User: The surface in question is a patch of helices on an Hpt domain-containing protein from a Bacteroidota bacterium, and a nanobody is modelled covering it.

The target is: MHTNLDYLRKVTESNEDMMKELIVIFKDQSLQLMDQLTGALQNKDWKAIAQLAHKAKSNVAVMGMQEMADELKKLELWAREQKNTEEYGKIIEKYKLVTQEALNELKEYLI

The starting nanobody is: EVQLVESGGGVVQPGGSLRLSCVASRIILLVSDMAWYRQTPGNQRDWLATIELFGATEYADSVKGRFTVSRDNAKNTVYLQMNSLRPEDTALYYCRDLNFGYWGQGTLVTVSS

In silico complex, binder last:
């Protein structure tokens, strides 16, 4: 499993409606970020990649996705320096795949 | 609708200190990294500091060592402690939520004799 809902349960005091609301926000923002990162990569817009990676890192961290958050932090820092640009596609594709799997794990909150 | 409100701006002498506050909605503080920016007339908003959801901080070189960002999630508030203020710190100061992209209306800081 990619997700860990311990933070969400703590800050919502396990309120199901509030947890569902936060998970819907995660879904909507994830779909937008996946598209935006893909577009920024195609345009070689490294500044945009750094900004989007930062936002994606925070978004997945709320769902306890620490491994993905660590990789997105690496992408953010690399993009600020325009270093290792050949690796960005791999991280972005992993982000898209892992996040789709995370949304499947959360599907009972999304109905 | 208003999601972020800054306060605490004012007039202070060079070398002085000021603490800015940003009150945000509960949802914003539960999911968002928060940042402070400032703007002088005719210029873009300059990033100053970020505080991540779980407490990590980052600062622009121009304020590192003088400014401290902190958050109090129980009060839905982010702070910017500004020490050793200089005339060039005179600006309109904004807080920003980095998840949804909201800005506050700003609070004015004037550093002058």
């Amino acid at each position: 499993m990619h997700t860990n809902l311990d933070y969400l349960r703590k800050v919502t005091e396990s309120n199901e409606d509030m947890m569902k609301e936060l998970i819907v926000i995660f879904k909507d923002q994830s779909l937008q970020l996946m598209d935006q990162l893909t577009g920024a990569l195609q345009n070689k817009d490294w500044k945009a990649i750094a900004q989007l990676a930062h936002k994606a890192k925070s978004n997945v961290a709320v769902m306890g996705m620490q491994e993905m958050a660590d990789e997105l932090k690496k992408l953010e820092l690399w993009a600020r320096e325009q270093k290792n640009t050949e690796e960005y596609g791999k991280i972005i594709e992993k982000y898209k795949l892992v996040t789709q799997e995370a949304l499947n794990e959360l599907k009972e909150y999304l109905i | 609708e208003v999601q972020l409100v800054e306060s605490g701006g004012g007039v202070v002498q060079p070398g002085g200190s000021l603490r800015l506050s940003c009150v945000a909605s509960r949802i914003i503080l539960l999911v968002s990294d928060m940042a402070w920016y400032r703007q002088t007339p005719g210029n873009q908003r300059d990033w100053l500091a970020t505080i991540e959801l779980f407490g990590a901080t980052e600062y622009a070189d121009s304020v590192k060592g003088r400014f401290t960002v902190s958050r109090d999630n129980a009060k839905n508030t982010v702070y910017l402690q500004m020490n050793s203020l200089r005339p060039e710190d005179t600006a309109l100061y904004y807080c920003r939520d980095l998840n949804f992209g909201y800005w506050g209306q700003g609070t004015l800081v004037t550093v002058s004799s």

How does it sit there?

Advisor: Its CDR1 lies against a largely hydrophobic area around target Tyr7, Val11, Leu22 and Val62, while CDR2 and CDR3 reach neighbouring residues, including Gln29, His54 and Lys57. Numbering is sequential along each chain, with no antibody scheme. All structures and outcomes here are unverified computational predictions. Substitutions are always in the binder, and each mutant is made from and compared with the incumbent, the best design so far.

User: Is p.Leu30His predicted to be affinity-enhancing, affinity-reducing or neutral?

Advisor: Affinity-reducing. Binder Leu30, in CDR1, rests against target Val11, and its backbone hydrogen-bonds to target Tyr7. The mutant cannot be placed reliably, perhaps because a polar ring suits this greasy spot poorly.

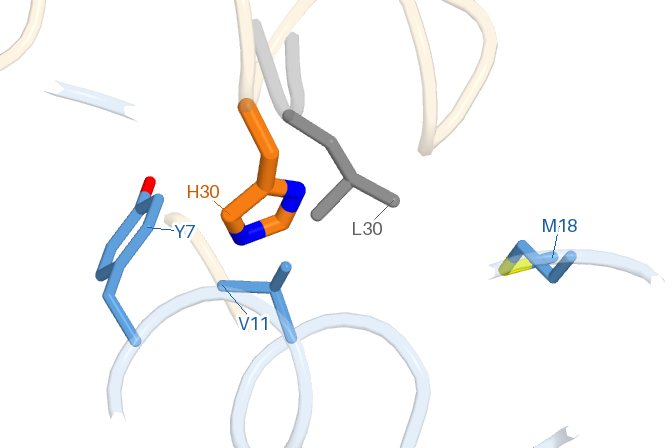
The p.Leu30His site beside target Tyr7, Val11 and Met18, with the old side chain gray, the new one orange and target residues blue. Only one of the repeated predictions is pictured each time, with dashes for its possible hydrogen bonds; a bond that most other predictions lack is treated as absent in the text.

User: Is the p.Val31Trp mutant a poorer predicted binder than the incumbent?

Advisor: No, an equivalent one. In CDR1, Val31 touches target Val62. Tryptophan also reaches target Leu22, Ile25, Phe26 and Met63 and hydrogen-bonds to Asn59. However, binder Ile27 loses target Leu22, and binder Asp33 loses its bond to target Ser58, which may cancel the gain. Valine stays.

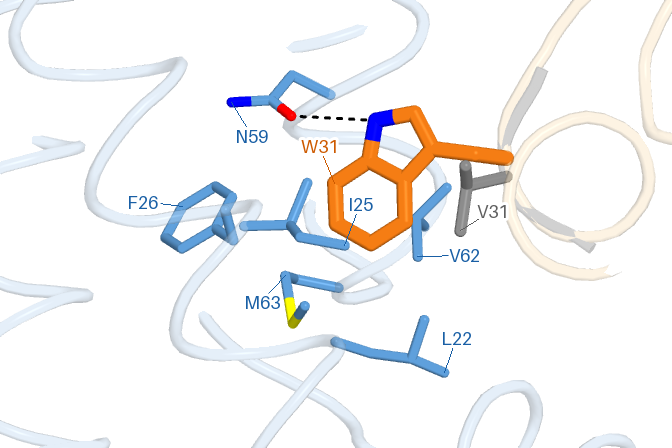
The p.Val31Trp site among target Leu22, Ile25, Phe26, Asn59, Val62 and Met63.

User: Is a mutant combining p.Ile27Pro, p.Leu30Gly and p.Phe100His predicted to bind more strongly?

Advisor: No, it appears to bind more weakly. Binder Ile27 and Leu30 in CDR1 and Phe100 in CDR3 normally cover target Leu22, Val11 and Ile25, respectively. The mutant has no dependable placement. Shedding so much hydrophobic surface is a plausible cause, but no single substitution can be blamed.

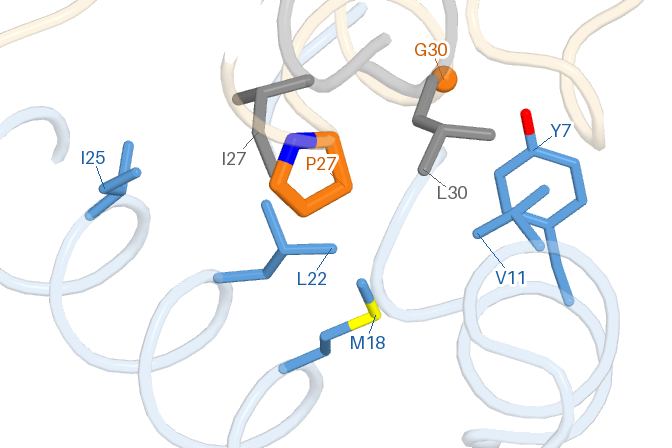
The p.Ile27Pro and p.Leu30Gly sites near target Tyr7, Val11, Met18, Leu22 and Ile25.

User: Does p.Phe54Ile impair predicted binding?

Advisor: Yes, it is impaired. Binder Phe54, in CDR2, lies against target Tyr7 and Ala61, whereas isoleucine finds no lasting contact. The salt bridge from binder Glu58 to target Arg80 also goes, although binder Arg26 and Ile27 pick up target Met18 and Glu21. Hydrophobicity alone seems insufficient here.

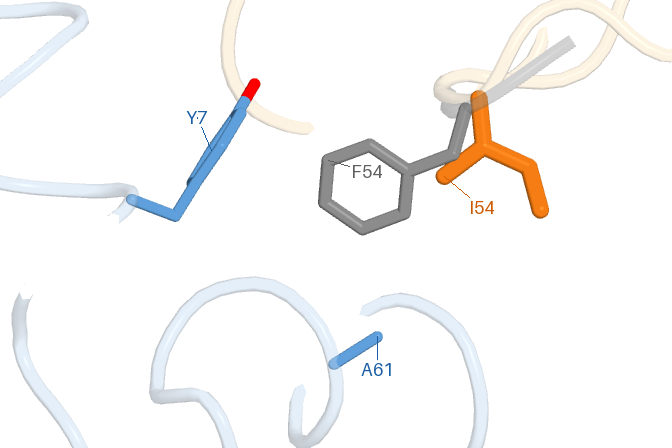
The p.Phe54Ile site with target Tyr7 and Ala61.

User: Might the p.Leu53Gly mutant be expected to bind more poorly?

Advisor: Yes, much poorer binding is expected. Binder Leu53, also in CDR2, leans on target Tyr7, and with glycine the model settles on no convincing complex. Glycine removes the side chain and frees the backbone, so the cost could come from lost packing, a looser loop or both.

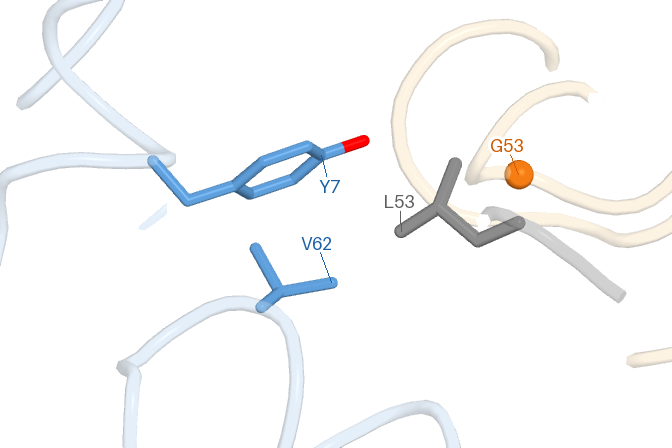
The p.Leu53Gly site with target Tyr7 and Val62.

User: If the p.Thr50Ser mutant were built, would it be expected to beat the incumbent?

Advisor: Probably not; they'd be even. Binder Thr50, in CDR2, only grazes target His54. Serine gives that up, while binder Ile27 gains target Glu21. The threonine methyl group apparently matters little, and the starting design remains the incumbent.

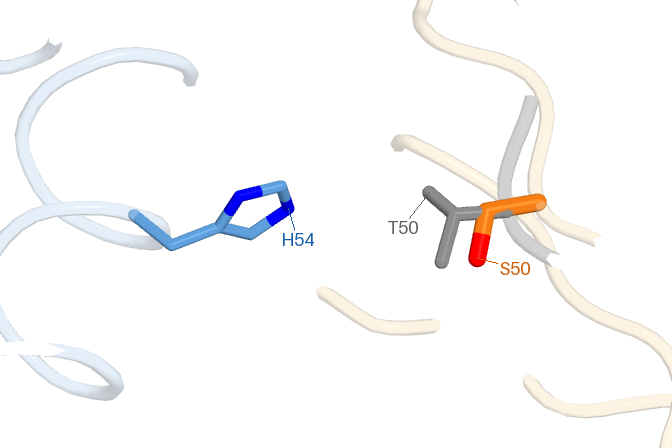
The p.Thr50Ser site near target His54.

User: How would the predictions classify p.Phe54Gln: enhancing, reducing or neutral for affinity?

Advisor: Affinity-reducing. Glutamine keeps neither of phenylalanine's contacts with target Tyr7 and Ala61, though binder Arg26 gains target Met18. With both a polar and an aliphatic replacement falling short, the broad aromatic ring is probably what fits here.

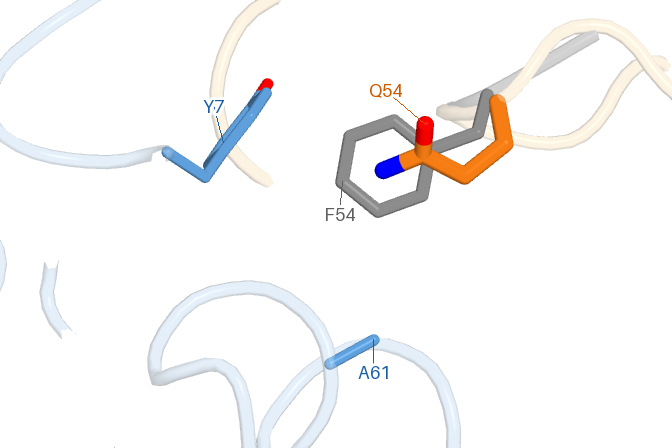
The p.Phe54Gln site with target Tyr7 and Ala61.

User: Does p.Ile27Val make a poorer predicted binder than the incumbent?

Advisor: No, a comparable one. Binder Ile27 sits against target Leu22, while the shorter valine just brushes Glu21, Leu22 and Ile25. Binder Arg26 again gains target Met18. This CDR1 position seems to tolerate a smaller hydrophobic residue, but isoleucine stays.

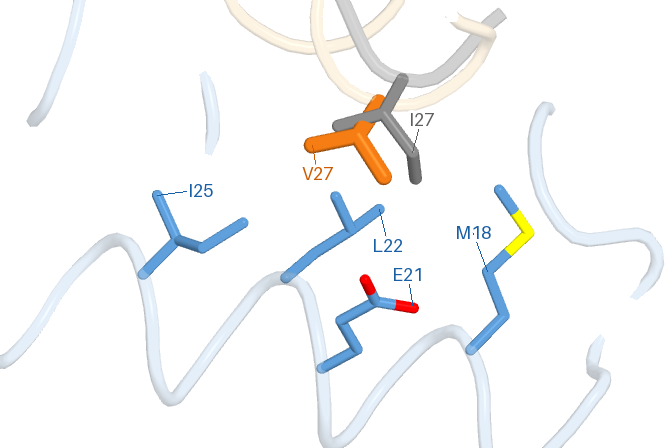
The p.Ile27Val site with target Met18, Glu21, Leu22 and Ile25.

User: Is the p.Asn99Glu mutant predicted to bind more strongly?

Advisor: No, it appears comparable. Binder Asn99, in CDR3, hydrogen-bonds to target Gln29. Glutamate rests against Gln29 instead, and its backbone bonds to target Lys55. Meanwhile CDR1 gains contacts with target Met18, Glu21 and Leu22, but binder Leu30 loses its bond to Tyr7 and binder Val31 loses Val62. The exchange seems to balance, and it is not kept.

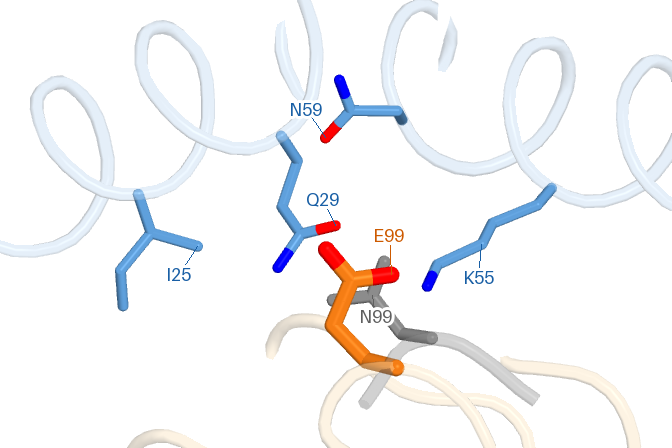
The p.Asn99Glu site with target Ile25, Gln29, Lys55 and Asn59.

User: Is p.Leu98Gln expected to impair binding?

Advisor: No; predicted binding is left intact. Binder Leu98, in CDR3, lies against target His54, whereas glutamine merely skims target Lys55. Binder Asn99 loses its bond to target Gln29, and CDR1 gains Met18 and Glu21. Leucine looks dispensable, but without an advantage glutamine is not adopted.

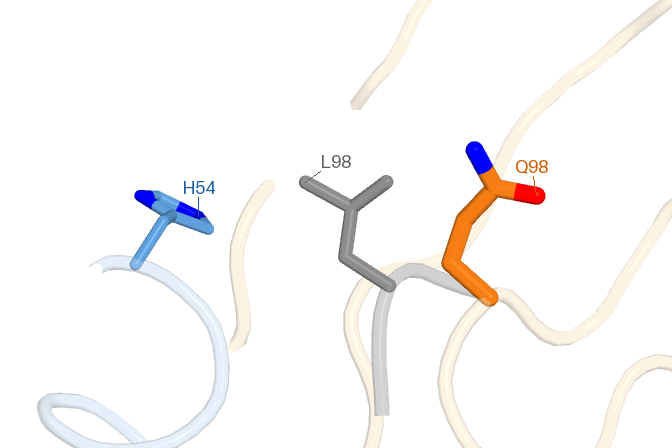
The p.Leu98Gln site near target His54.

User: Might p.Val31Ile be expected to weaken binding?

Advisor: No; it should bind better, and this mutant becomes the incumbent. Binder residue 31 touches target Val62 both before and after, so the contacts do not explain the gain. One extra carbon may fill the hydrophobic space more snugly, without the displacements seen with tryptophan.

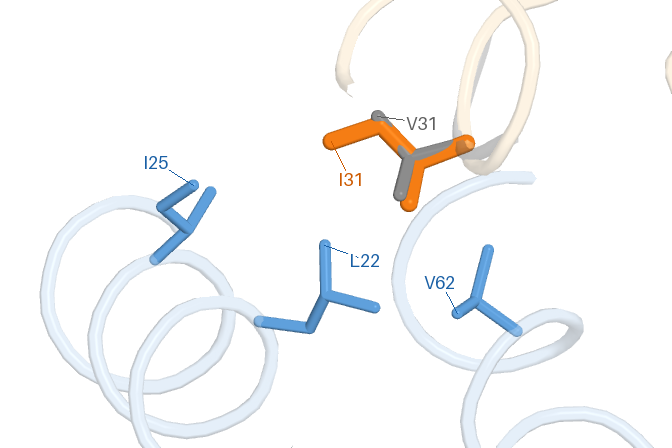
The p.Val31Ile site with target Leu22, Ile25 and Val62.

User: Would a mutant with p.Ile31Val, p.Glu52Trp and p.Asn99Lys be expected to beat the new incumbent?

Advisor: Probably not; it would fall far short. In the incumbent, binder Ile31 touches target Val62, Glu52 in CDR2 forms a salt bridge with target Lys57, and Asn99 bonds to target Gln29. The mutant's position is too uncertain to read contacts from. Removing an acid and adding a lysine near target Lys55 and Lys57 could be unfavorable, but the effects are not separated.

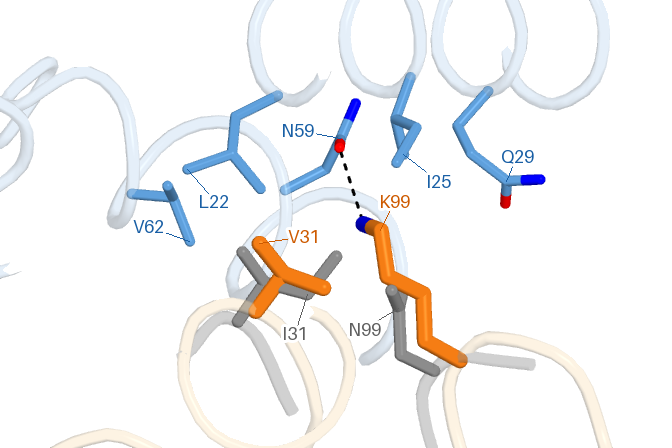
The p.Asn99Lys and p.Ile31Val sites with target Leu22, Ile25, Gln29, Asn59 and Val62.

User: Taken together, are p.Leu30Ile, p.Glu52Asp and p.Asn99Gln predicted to enhance affinity, reduce it or be neutral?

Advisor: They are predicted to enhance it, and all are carried forward. Binder Ile30 keeps the backbone bond to target Tyr7 and the contact with Val11, and adds packing against Tyr7 and Leu22. Binder Gln99 still bonds to target Gln29, and now also lies along Lys55 and bonds to its backbone. The shorter Asp52 loses the bridge to target Lys57.

Elsewhere, binder Ile27 and Leu98 gain target Met18 and His54, while binder Leu53 and Phe100 let go of Tyr7 and Ile25. Fuller packing and longer polar reach may outweigh the losses, but the credit belongs to the set.

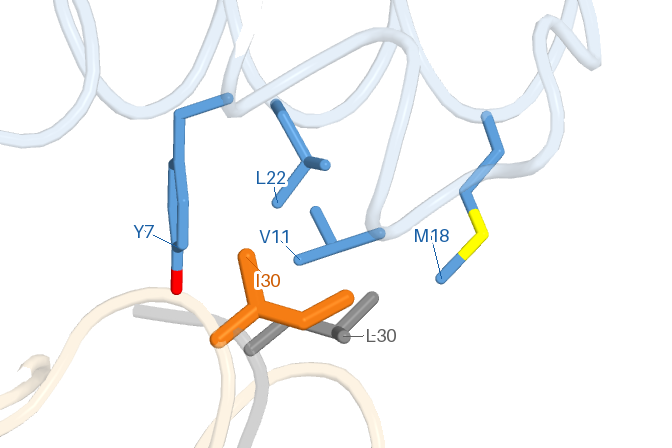
The p.Leu30Ile site with target Tyr7, Val11, Met18 and Leu22.

User: Is the mutant with p.Arg26Glu, p.Ile27Leu and p.Asp33Leu a poorer predicted binder than this incumbent?

Advisor: Yes, a far poorer one. All these positions are in CDR1: Arg26 touches target Met18, Ile27 touches Met18 and Leu22, and Asp33 hydrogen-bonds to His54 and Ser58. No trustworthy arrangement emerges for the mutant. Leucine cannot make those hydrogen bonds, and the new glutamate may be repelled by target Glu21, though neither explanation is isolated.

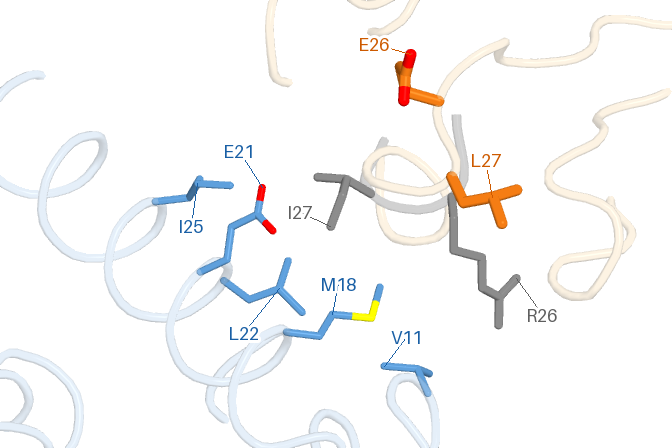
The p.Ile27Leu and p.Arg26Glu sites, laid onto the earlier design's pose, with target Val11, Met18, Glu21, Leu22 and Ile25.

User: Is p.Asp33Gln predicted to strengthen binding?

Advisor: No, the mutant appears to bind more weakly. Binder Asp33 bonds to target His54 and Ser58 and also rests against His54. Glutamine retains only the Ser58 bond. It is both longer and uncharged, and either difference could be responsible.

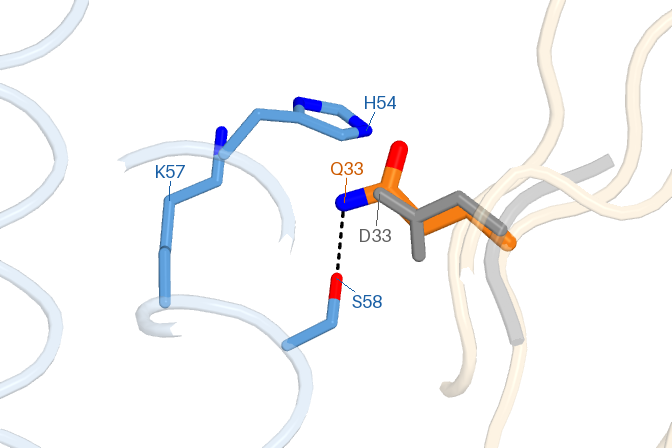
The p.Asp33Gln site with target His54, Lys57 and Ser58.

User: Does p.Gly101Asp impair binding in the model?

Advisor: No, it improves predicted binding, and this mutant takes over as incumbent. Binder Gly101, in CDR3, has no persistent contact with the target. Aspartate forms a salt bridge with target Lys55, so the gain probably comes from placing a complementary charge at a previously unused position.

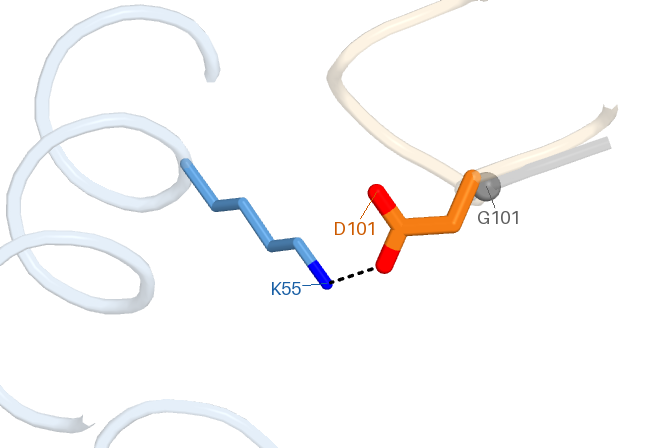
The p.Gly101Asp site with target Lys55.

User: Might the p.Asp33Asn mutant be expected to bind more poorly?

Advisor: No; binding should be similar. Asparagine preserves aspartate's hydrogen bonds to target His54 and Ser58. Since it is uncharged like glutamine but sized like aspartate, length and hydrogen-bond geometry seem to matter more here than charge. Asp33 stays.

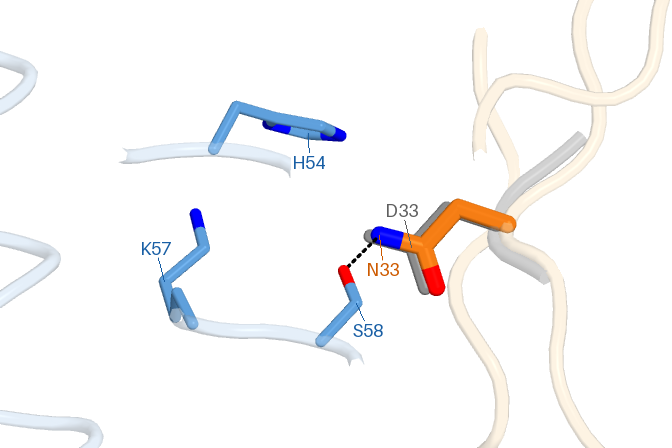
The p.Asp33Asn site with target His54, Lys57 and Ser58.

User: If p.Ile30Leu, p.Thr57Asp and p.Gln99Phe were built together, would the mutant be expected to beat the incumbent?

Advisor: Probably not; it would fall short. Binder Leu30 keeps the backbone bond and target Val11, but loses isoleucine's packing against Tyr7 and Leu22. Binder residue 57, in CDR2, makes no stable contact either way. Phe99 spreads over target Gln29, Lys55, Ser58 and Asn59 but gives up the bond to the Lys55 backbone.

Binder Asp33 also loses its bond to target Ser58 while settling against His54, and binder Phe100 loses its contact with target Gln29. A ring may be a poor trade for hydrogen bonds on this polar patch, although thinner packing at position 30 could equally contribute.

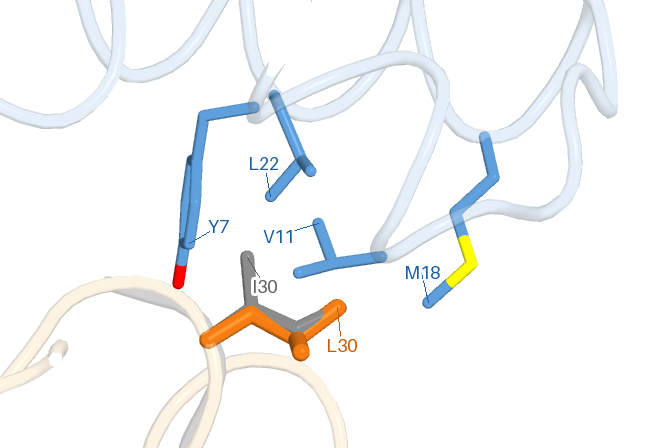
The p.Ile30Leu site with target Tyr7, Val11, Met18 and Leu22.

User: Is the predicted effect of p.Ala56Pro affinity-enhancing, affinity-reducing or neutral?

Advisor: Neutral. Neither alanine nor proline at this CDR2 position holds a contact with the target. Binder Asp52 gains a salt bridge to target Lys57, perhaps through a shift in the loop, but no advantage follows. Alanine stays.

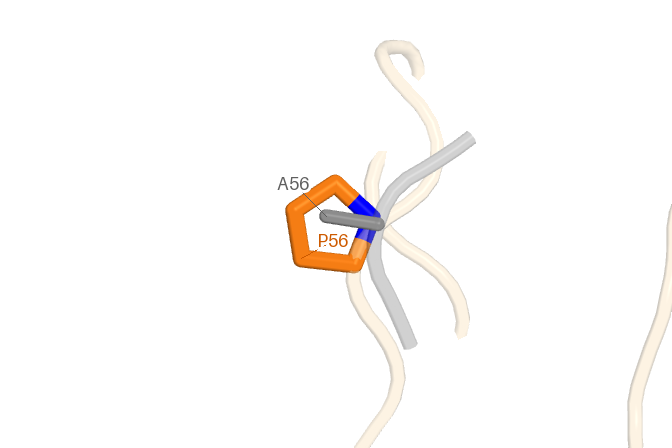
The p.Ala56Pro site, with no target residue close enough to be drawn.

User: Which design comes out best overall?

Advisor: The one carrying p.Leu30Ile, p.Val31Ile, p.Glu52Asp, p.Asn99Gln and p.Gly101Asp. It is predicted to bind far better than the starting nanobody, and its interface is modelled with confidence.

Its sequence is: EVQLVESGGGVVQPGGSLRLSCVASRIILIISDMAWYRQTPGNQRDWLATIDLFGATEYADSVKGRFTVSRDNAKNTVYLQMNSLRPEDTALYYCRDLQFDYWGQGTLVTVSS

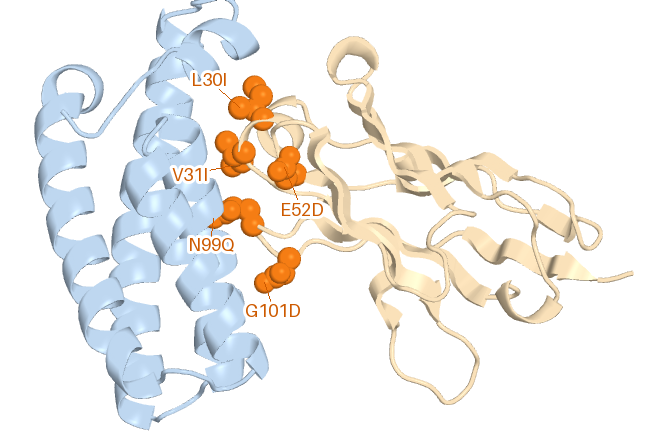
The whole final complex, with the target pale blue, the binder pale orange and the side chains that differ from the start as orange spheres.

User: What does this target want from a binder?

Advisor: The predictions favor branched hydrophobic side chains in CDR1. Isoleucine at binder position 31 meets target Val62, and isoleucine or valine at 27 lies by Leu22. Ile30 covers Tyr7, Val11 and Leu22, though its benefit is seen only in combination. Binder Arg26 borders this area, touching target Met18 and bonding to the Val11 backbone. In CDR2, the predictions favor aromatic Phe54 against target Tyr7 and Ala61, and keeping Leu53 even though its direct contact does not persist.

On the polar side, they favor a short hydrogen-bonding residue, aspartate or asparagine, at binder position 33 for target His54 and Ser58, and aspartate at 101 for Lys55. Binder Gln99, also adopted as part of a set, bonds to the Lys55 backbone, flanked by Leu98 on target His54 and Phe100 on Gln29. A salt bridge to target Lys57 appears optional.

They argue against histidine at binder position 30, glutamine at 33, glycine at 53, and isoleucine or glutamine at 54. Extra bulk, such as tryptophan at 31, brings no predicted gain when neighbouring contacts are lost in exchange.